# Nanobody edits against a LysM domain-containing protein

The target is a LysM domain-containing protein from Actinomycetota, and the binder is a nanobody (VHH). The site poses a mixed chemical problem: a greasy patch and an exposed tryptophan sit beside acidic residues and a proline-containing loop. A binder has to cover the greasy surface without stranding charges or polar groups. Everything said here about binding, structures and outcomes alike, comes from computational prediction and not from measurement.

Target sequence: MQQADATPTPEGQLTESVSVVVQPGDTLWGIASALAPESDPRALVDQLSDLAGGSQIQPGQQLVVPVHWLD

Starting nanobody sequence: QVQLVESGGGLVQAGGSLRLSCGASGTRLSSYVVGWYRQASGKQRELVASISGGGFTDYADSVKGRFTISRDNAKNTVYLQMNSLKPEDTAVYYCKAQSLTSGILISYWGQGTQVTVSS

Predicted structure:
């Protein structure tokens, strides 16, 4: 049975995310600060660390960050 | 286009002070996270200090209590005040500005300024 994709999804009904590809020299603190510049980055750092599987991130690693974390 | 220009580097005796400036043109730094990095000869570039758009700061352990990062949004400039300088602070210092723009995380680097601390 082939996959049927018969349900179109309007853009406004999807969970929005920001995709970040880690670059050389990036830190979770720096990424968190850039994603949410007006907030204390420490809470977002904790969330990003959990998402990444730890605080050690490598260039090329992709982080898919839910937009609602950036409030 | 966006340009970052570092200034304020030079030769200073141990125990002395320098103030580095990172000025920007082509964009407003007010929402950017700005970091000072340094690279000593033969070593990897390391983060020294960062400041968020909202003014939150972070420092490498090796410079805590000696270096202070600040921003002046009216002058579109970020500063690194370096006090109690040591020979191991000798490096090329770079500023990096990073921001989320149209759903993409974009970074800019300056060309660097040399700091040399003599004993």
């Amino acid at each position: 049975m082939q996959q049927a994709d018969a349900t179109p999804t309007p853009e406004g009904q999807l969970t929005e995310s920001v995709s970040v590809v880690v670059q050389p020299g990036d830190t979770l603190w720096g990424i968190a600060s850039a994603l949410a510049p007006e907030s204390d980055p420490r809470a977002l750092v904790d969330q990003l660390s959990d998402l990444a599987g730890g605080s050690q991130i490598q260039p090329g690693q992709q982080l898919v960050v839910p937009v609602h974390w950036l409030d | 286009q966006v340009q970052l220009v570092e200034s304020g580097g030079g030769l200073v005796q141990a125990g002395g002070s320098l103030r580095l400036s990172c000025g920007a043109s082509g964009t407003r730094l007010s929402s950017y996270v700005v970091g000072w990095y340094r690279q000593a000869s033969g070593k990897q570039r390391e983060l020294v200090a960062s400041i968020s758009g909202g003014g939150f700061t972070d420092y490498a352990d090796s410079v805590k209590g000696r270096f202070t990062i600040s921003r002046d949004n009216a002058k579109n400039t970020v500063y690194l005040q370096m006090n109690s300088l040591k020979p191991e602070d000798t490096a090329v210092y770079y500023c990096k500005a990073q921001s989320l723009t149209s759903g993409i995380l974009i970074s800019y680097w300056g060309q660097g300024t040399q700091v040399t601390v003599s004993s």

Numbering runs sequentially along each chain, so it is not a standard antibody scheme.

In the starting model, the binder's CDR3 covered the greasy patch: Leu105 met target Val20, Ile31 and Ala34, while Leu100 met Leu35. Lys96 formed a salt bridge with target Asp26, and Gln98 hydrogen-bonded to the same residue. In CDR2, Ser50 and Asp58 lay against target Trp29, Phe56 covered Ser39, Asp40 and Pro41, and Gly54 shared a backbone hydrogen bond with Pro37. Val33 in CDR1 touched Ser33 and Ala34. Below, "the template" means the best design so far.

## 1. S50L, D58N and L105D

For the binder carrying S50L, D58N and L105D, the predicted association with the target was strongly disfavored relative to the template, which stayed unchanged. Ser50 and Asp58 had rested on target Trp29, and Leu105 on Val20, Ile31 and Ala34. The new contacts could not be modelled reliably. A charged Asp105 probably suits that greasy patch poorly, but the three edits were not separated.

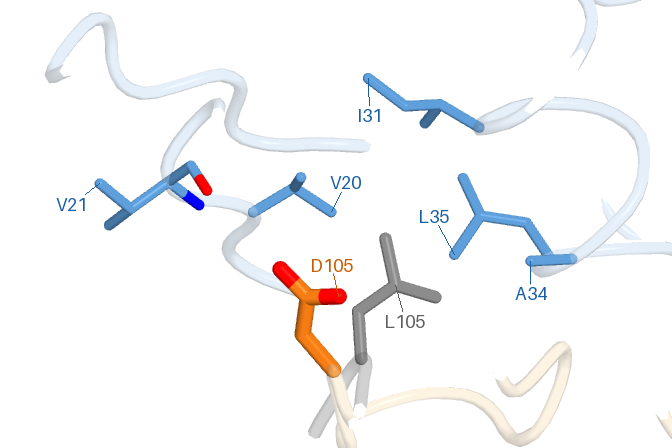
Close-up of L105D laid onto the earlier pose, near target Val20, Ile31, Ala34 and Leu35; the old side chain is gray, the new one orange and the target blue. Here and below, any dashes link polar atoms that lie close in one sampled model; the text counts only contacts that most of the models share.

## 2. I104G

My guess is that I104G sharply weakens binding, and the template was kept. Ile104, in CDR3, had no lasting contact with the target, and the model with Gly104 was too uncertain to show a new one. The contacts therefore do not explain the predicted loss.

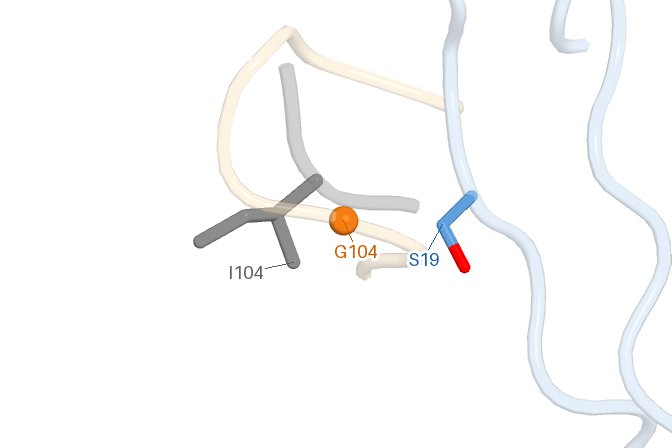
Close-up of I104G laid onto the earlier pose, with target Ser19.

## 3. S50N

When S50N was introduced into the template, predicted binding to the target improved, and Asn50 was carried forward. This CDR2 residue lay against target Trp29 both before and after. Leu100 in CDR3 also gained a contact with target Val18. Asparagine is larger than serine yet still polar, which may suit the edge of the tryptophan.

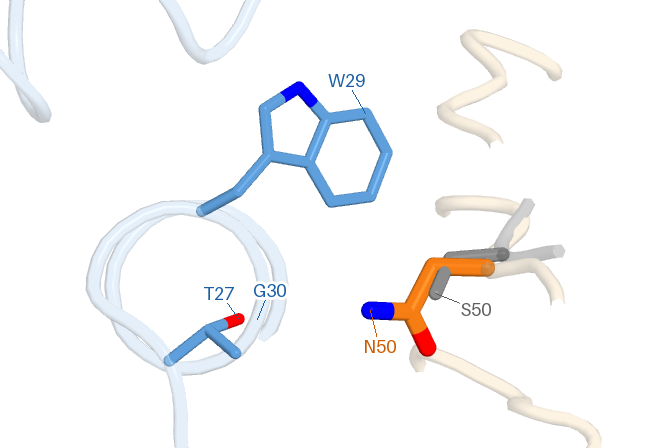
Close-up of S50N with target Thr27, Trp29 and Gly30.

## 4. V33Q and G103L

For the binder carrying V33Q and G103L, the association with the target was predicted to be favored over the template, so both edits were carried forward. Val33 in CDR1 had touched target Ser33 and Ala34; Gln33 kept both and added Gly30. In CDR3, Gly103 had only grazed Val18, while Leu103 also brushed Ala4 and Glu16. The longer side chains probably reach more surface, though neither edit was tested alone.

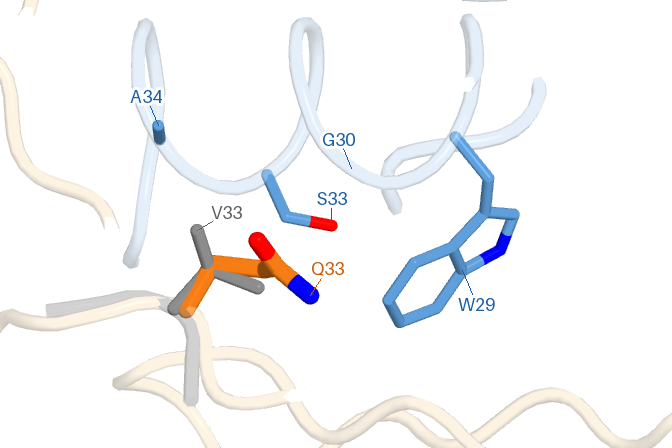
Close-up of V33Q with target Trp29, Gly30, Ser33 and Ala34.

## 5. F56Y, L103G and I104G

My guess is that F56Y, L103G and I104G together leave binding about unchanged, and the template stayed. In CDR2, Tyr56 kept all of Phe56's contacts: target Trp29, Ser39, Asp40 and Pro41. In CDR3, Leu103's light touches on Ala4, Glu16 and Val18 gave way to equally light ones on Gln2 and Gln3 from the two glycines. Keeping an aromatic ring at 56 probably helped preserve the interface.

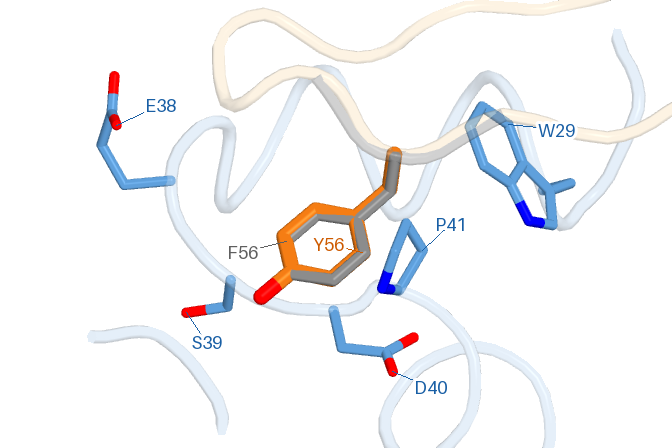
Close-up of F56Y with target Trp29, Glu38, Ser39, Asp40 and Pro41.

## 6. G54D, F56L and L100Y

When G54D, F56L and L100Y were introduced into the template, predicted binding to the target declined sharply, and none was kept. Gly54 had supplied the backbone hydrogen bond with target Pro37, Phe56 had covered Trp29 and the Ser39 to Pro41 stretch, and Leu100 had rested on Leu35. No replacement contact could be read with any certainty. Leu56 lacks an aromatic ring, and Asp54 brings negative charge near target Glu38; either may have hurt.

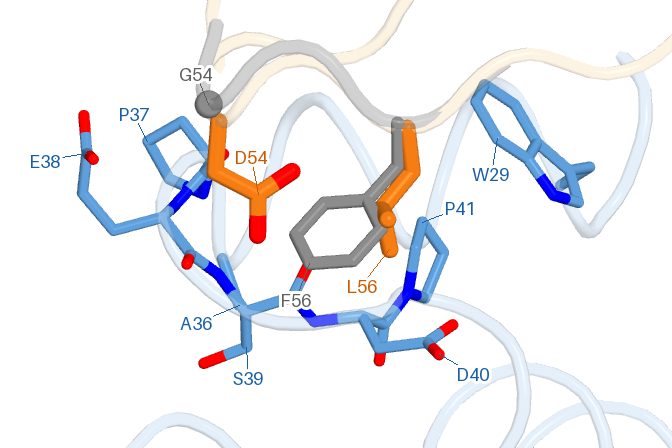
Close-up of G54D and F56L laid onto the earlier pose, with target Trp29, Pro37, Glu38, Ser39, Asp40 and Pro41.

## 7. S31M, D58V and S99R

For the binder carrying S31M, D58V and S99R, the predicted association with the target was strongly disfavored relative to the template, which was retained. In CDR2, Val58 still lay against target Trp29, as Asp58 had. Ser31 in CDR1 lost its faint touch on Pro37, and residue 99 in CDR3 still only grazed Ala34. Elsewhere, Gln33 gained a hydrogen bond to the backbone of Gly30 and Leu47 met Thr27, but Phe56 lost Trp29 and Leu105 lost Ile31. Those two lost greasy contacts may account for part of the decline.

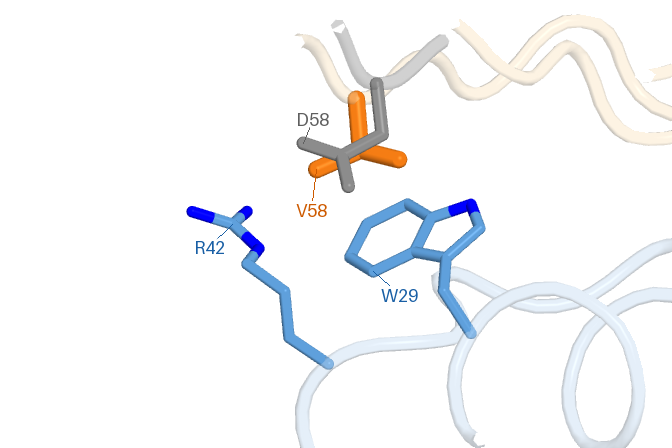
Close-up of D58V with target Trp29 and Arg42.

## 8. D58I

My guess is that D58I on its own weakens binding severely, so Asp58 stayed in the template. Ile58 still met target Trp29, but the whole modelled pose shifted. Contact with the tryptophan was evidently not enough. Losing the negative charge is a plausible cause, and one shared with Asn58 and Val58 in the earlier combinations.

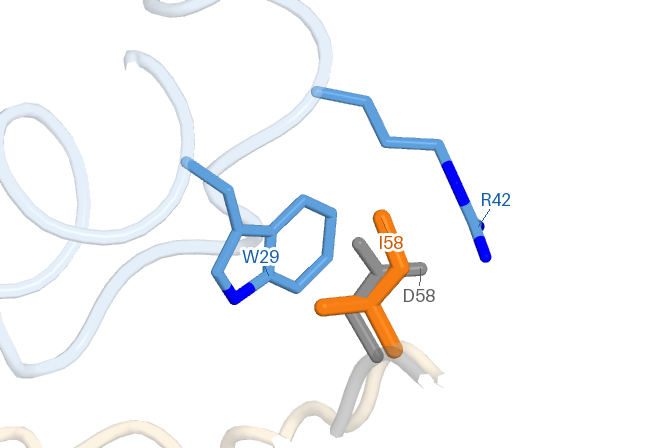
Close-up of D58I with target Trp29 and Arg42.

## 9. S52D and S99N

When S52D and S99N were introduced into the template, predicted binding to the target fell sharply, and both were dropped. Ser52 in CDR2 had lightly touched target Trp29, Ser33 and Pro37, and Ser99 in CDR3 had brushed Ala34. The variant's contacts could not be placed reliably. A charge at 52, close to tryptophan and proline, may be costly, but the pair was not separated.

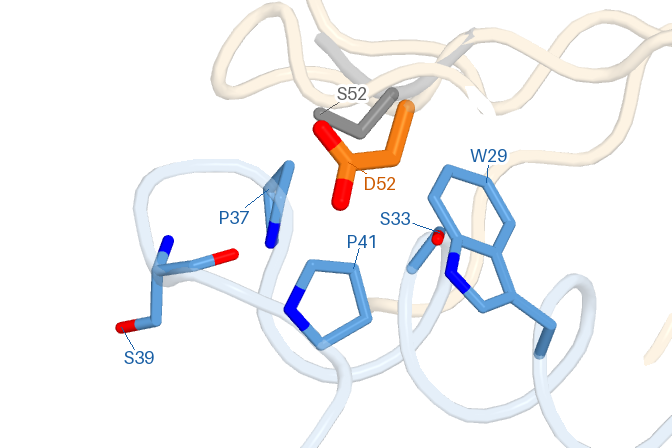
Close-up of S52D laid onto the earlier pose, with target Trp29, Ser33, Pro37, Ser39 and Pro41.

## 10. F56Y

For the binder carrying F56Y alone, the association with the target was predicted to be on par with the template, which kept Phe56. Tyr56 met the same target residues: Trp29, Ser39, Asp40 and Pro41. Both side chains are aromatic, which probably explains why they are interchangeable here.

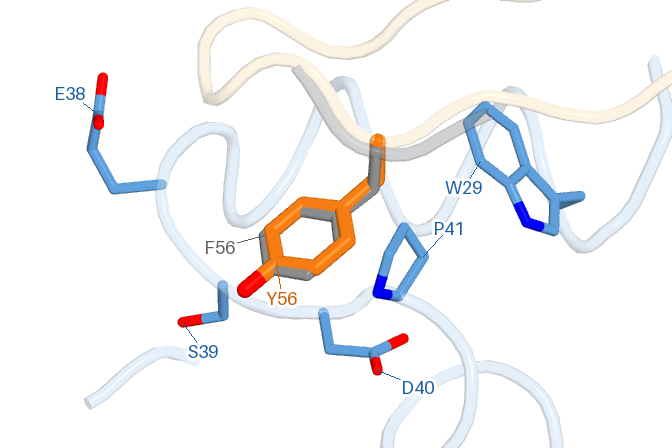
Close-up of F56Y as a single edit, with target Trp29, Glu38, Ser39, Asp40 and Pro41.

## 11. Q98M, L100R and I104G

My guess is that Q98M, L100R and I104G together strengthen binding, and all three entered the template. In CDR3, Gln98 had hydrogen-bonded to target Asp26 and touched Ala34; Met98 gave up that bond and met Gly30, Ile31 and Ala34. Arg100 kept Leu100's contact with Leu35 and added a hydrogen bond to its backbone. Gly104 lightly touched Val18 and Ser19, and Leu105 gained Leu35. Greasy Met98 probably suits its new neighbors, but the credit cannot be divided.

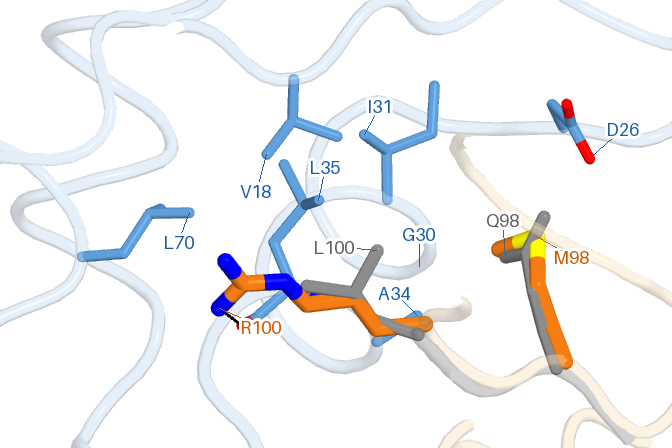
Close-up of Q98M and L100R with target Val18, Asp26, Gly30, Ile31, Ala34, Leu35 and Leu70.

## 12. F56I and T57S

When F56I and T57S were introduced into the template, predicted binding to the target dropped sharply, and neither was kept. Phe56 had covered target Trp29, Ser39, Asp40 and Pro41, while its CDR2 neighbor Thr57 had only grazed Trp29. The new contacts were too uncertain to read. Isoleucine is greasy but not aromatic, which may be the difficulty.

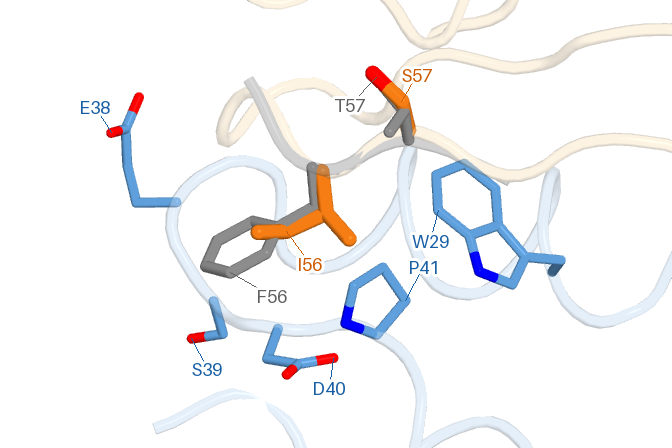
Close-up of F56I and T57S laid onto the earlier pose, with target Trp29, Glu38, Ser39, Asp40 and Pro41.

## 13. F56Y and G104I

For the binder carrying F56Y and G104I, the association with the target was predicted to be disfavored relative to the template, which was left alone. Tyr56 again kept every contact of Phe56. Ile104 touched target Val18 and Ser19 as lightly as Gly104 had, while Arg100 gained Leu70 and Leu103 gained a backbone hydrogen bond with Ser19. These contacts do not explain the loss. Since F56Y alone had been neutral, suspicion falls on Ile104.

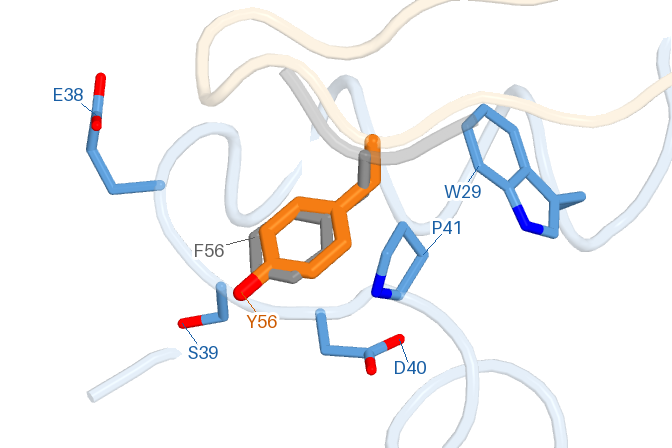
Close-up of F56Y, from the pair with G104I, with target Trp29, Glu38, Ser39, Asp40 and Pro41.

## 14. F56I and L105F

My guess is that F56I and L105F together weaken binding severely, and the template was kept. Phe56 had held the Trp29 and Pro41 side of the target, and Leu105 had filled the patch of Val20, Ile31, Ala34 and Leu35. Neither new side chain could be placed reliably. Losing the ring at 56 may again matter, but Phe105 could equally be at fault.

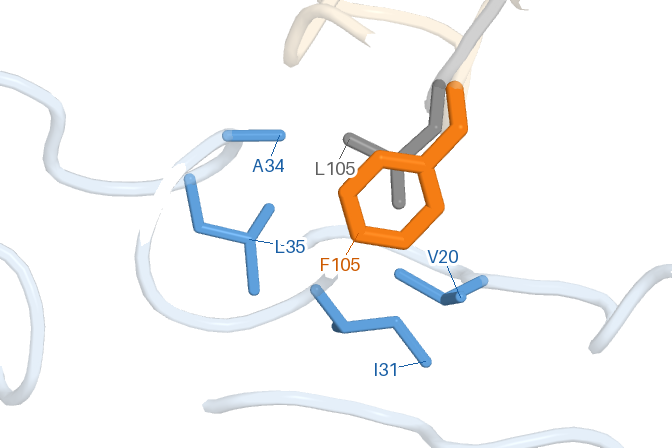
Close-up of L105F laid onto the earlier pose, with target Val20, Ile31, Ala34 and Leu35.

## 15. N50S and L105F

When N50S and L105F were introduced into the template, predicted binding to the target declined sharply, and both were rejected. Ser50 still met target Trp29, and Phe105 still met Val20, Ile31, Ala34 and Leu35, so the listed contacts do not explain the result. The bulkier Phe105 may fit the patch less well, but N50S also undid an earlier favorable edit.

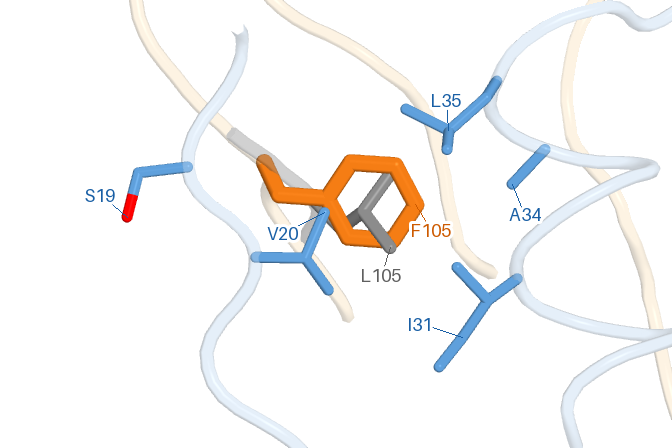
Close-up of L105F with target Ser19, Val20, Ile31, Ala34 and Leu35.

## 16. G54A, F56I and L105A

For the binder carrying G54A, F56I and L105A, the predicted association with the target was strongly disfavored relative to the template, which did not change. Gly54 had bonded through its backbone to target Pro37, Phe56 had covered Trp29 to Pro41 contacts, and Leu105 had filled the greasy patch. No dependable new contacts emerged. Ala105 and Ile56 both give up side-chain character used there, so the loss cannot be assigned to one edit.

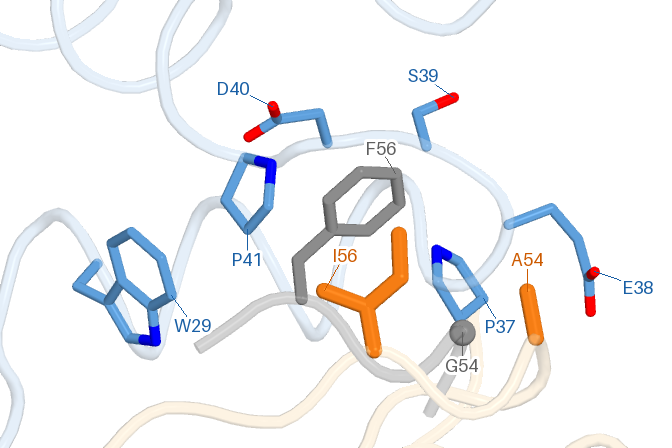
Close-up of G54A and F56I with target Trp29, Pro37, Glu38, Ser39, Asp40 and Pro41.

## 17. G54R and F56Y

My guess is that G54R and F56Y together leave binding about unchanged, and the template stayed as it was. Arg54 kept the backbone hydrogen bond with target Pro37 and added a salt bridge with Glu38, a natural pairing of opposite charges. Tyr56 kept all of Phe56's contacts. Why the extra salt bridge brought no predicted gain is not clear from the contacts.

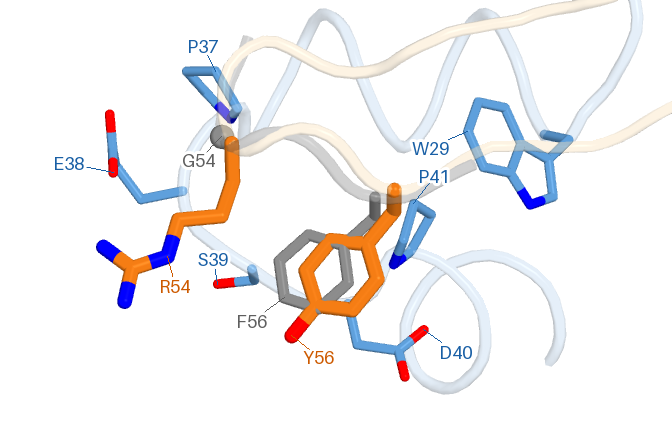
Close-up of G54R and F56Y with target Trp29, Pro37, Glu38, Ser39, Asp40 and Pro41.

## The final design

The best design overall was the template set in trial 11, carrying V33Q, S50N, Q98M, L100R, G103L and I104G. It was predicted to bind far better than the starting nanobody.

Final nanobody sequence: QVQLVESGGGLVQAGGSLRLSCGASGTRLSSYQVGWYRQASGKQRELVANISGGGFTDYADSVKGRFTISRDNAKNTVYLQMNSLKPEDTAVYYCKAMSRTSLGLISYWGQGTQVTVSS

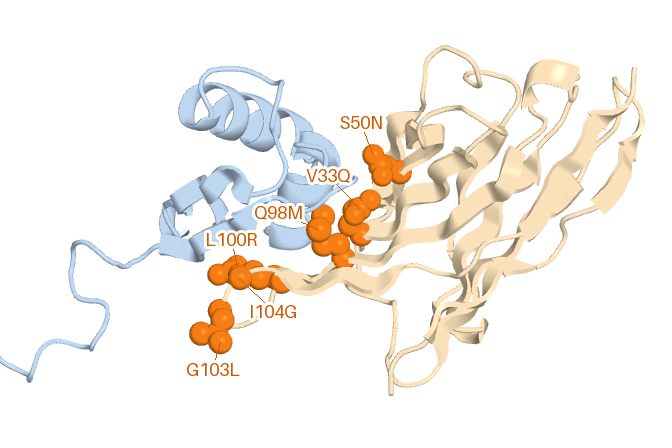
The whole final complex, with the target pale blue, the binder pale orange, and the side chains that differ from the start shown as orange spheres.

## What this target wants from a binder

The predictions favor an aromatic side chain at binder position 56, against target Trp29, Ser39, Asp40 and Pro41. Phenylalanine and tyrosine were equivalent, while every set with leucine or isoleucine there fared far worse. They also favor keeping Asp58: isoleucine alone was strongly disfavored, although it still touched Trp29. Asparagine at 50 was better than serine against that same tryptophan.

Leucine at 105 looks best for the patch of Val20, Ile31, Ala34 and Leu35. Aspartate, phenylalanine and alanine all appeared in poor combinations, though none was tested alone. Met98 and Arg100 arrived together with Gly104, so their separate value is unknown, as is that of Gln33, which came with Leu103. Position 104 depends on context: glycine was harmful alone in the starting design but part of a later gain. Lys96, never edited, kept its salt bridge with target Asp26.

At 54, arginine was tolerated beside Glu38, while aspartate and alanine appeared only in failed combinations. The predictions advise against removing the ring at 56, the acid at 58 or, more tentatively, the leucine at 105. They also show that keeping a contact does not guarantee keeping predicted affinity.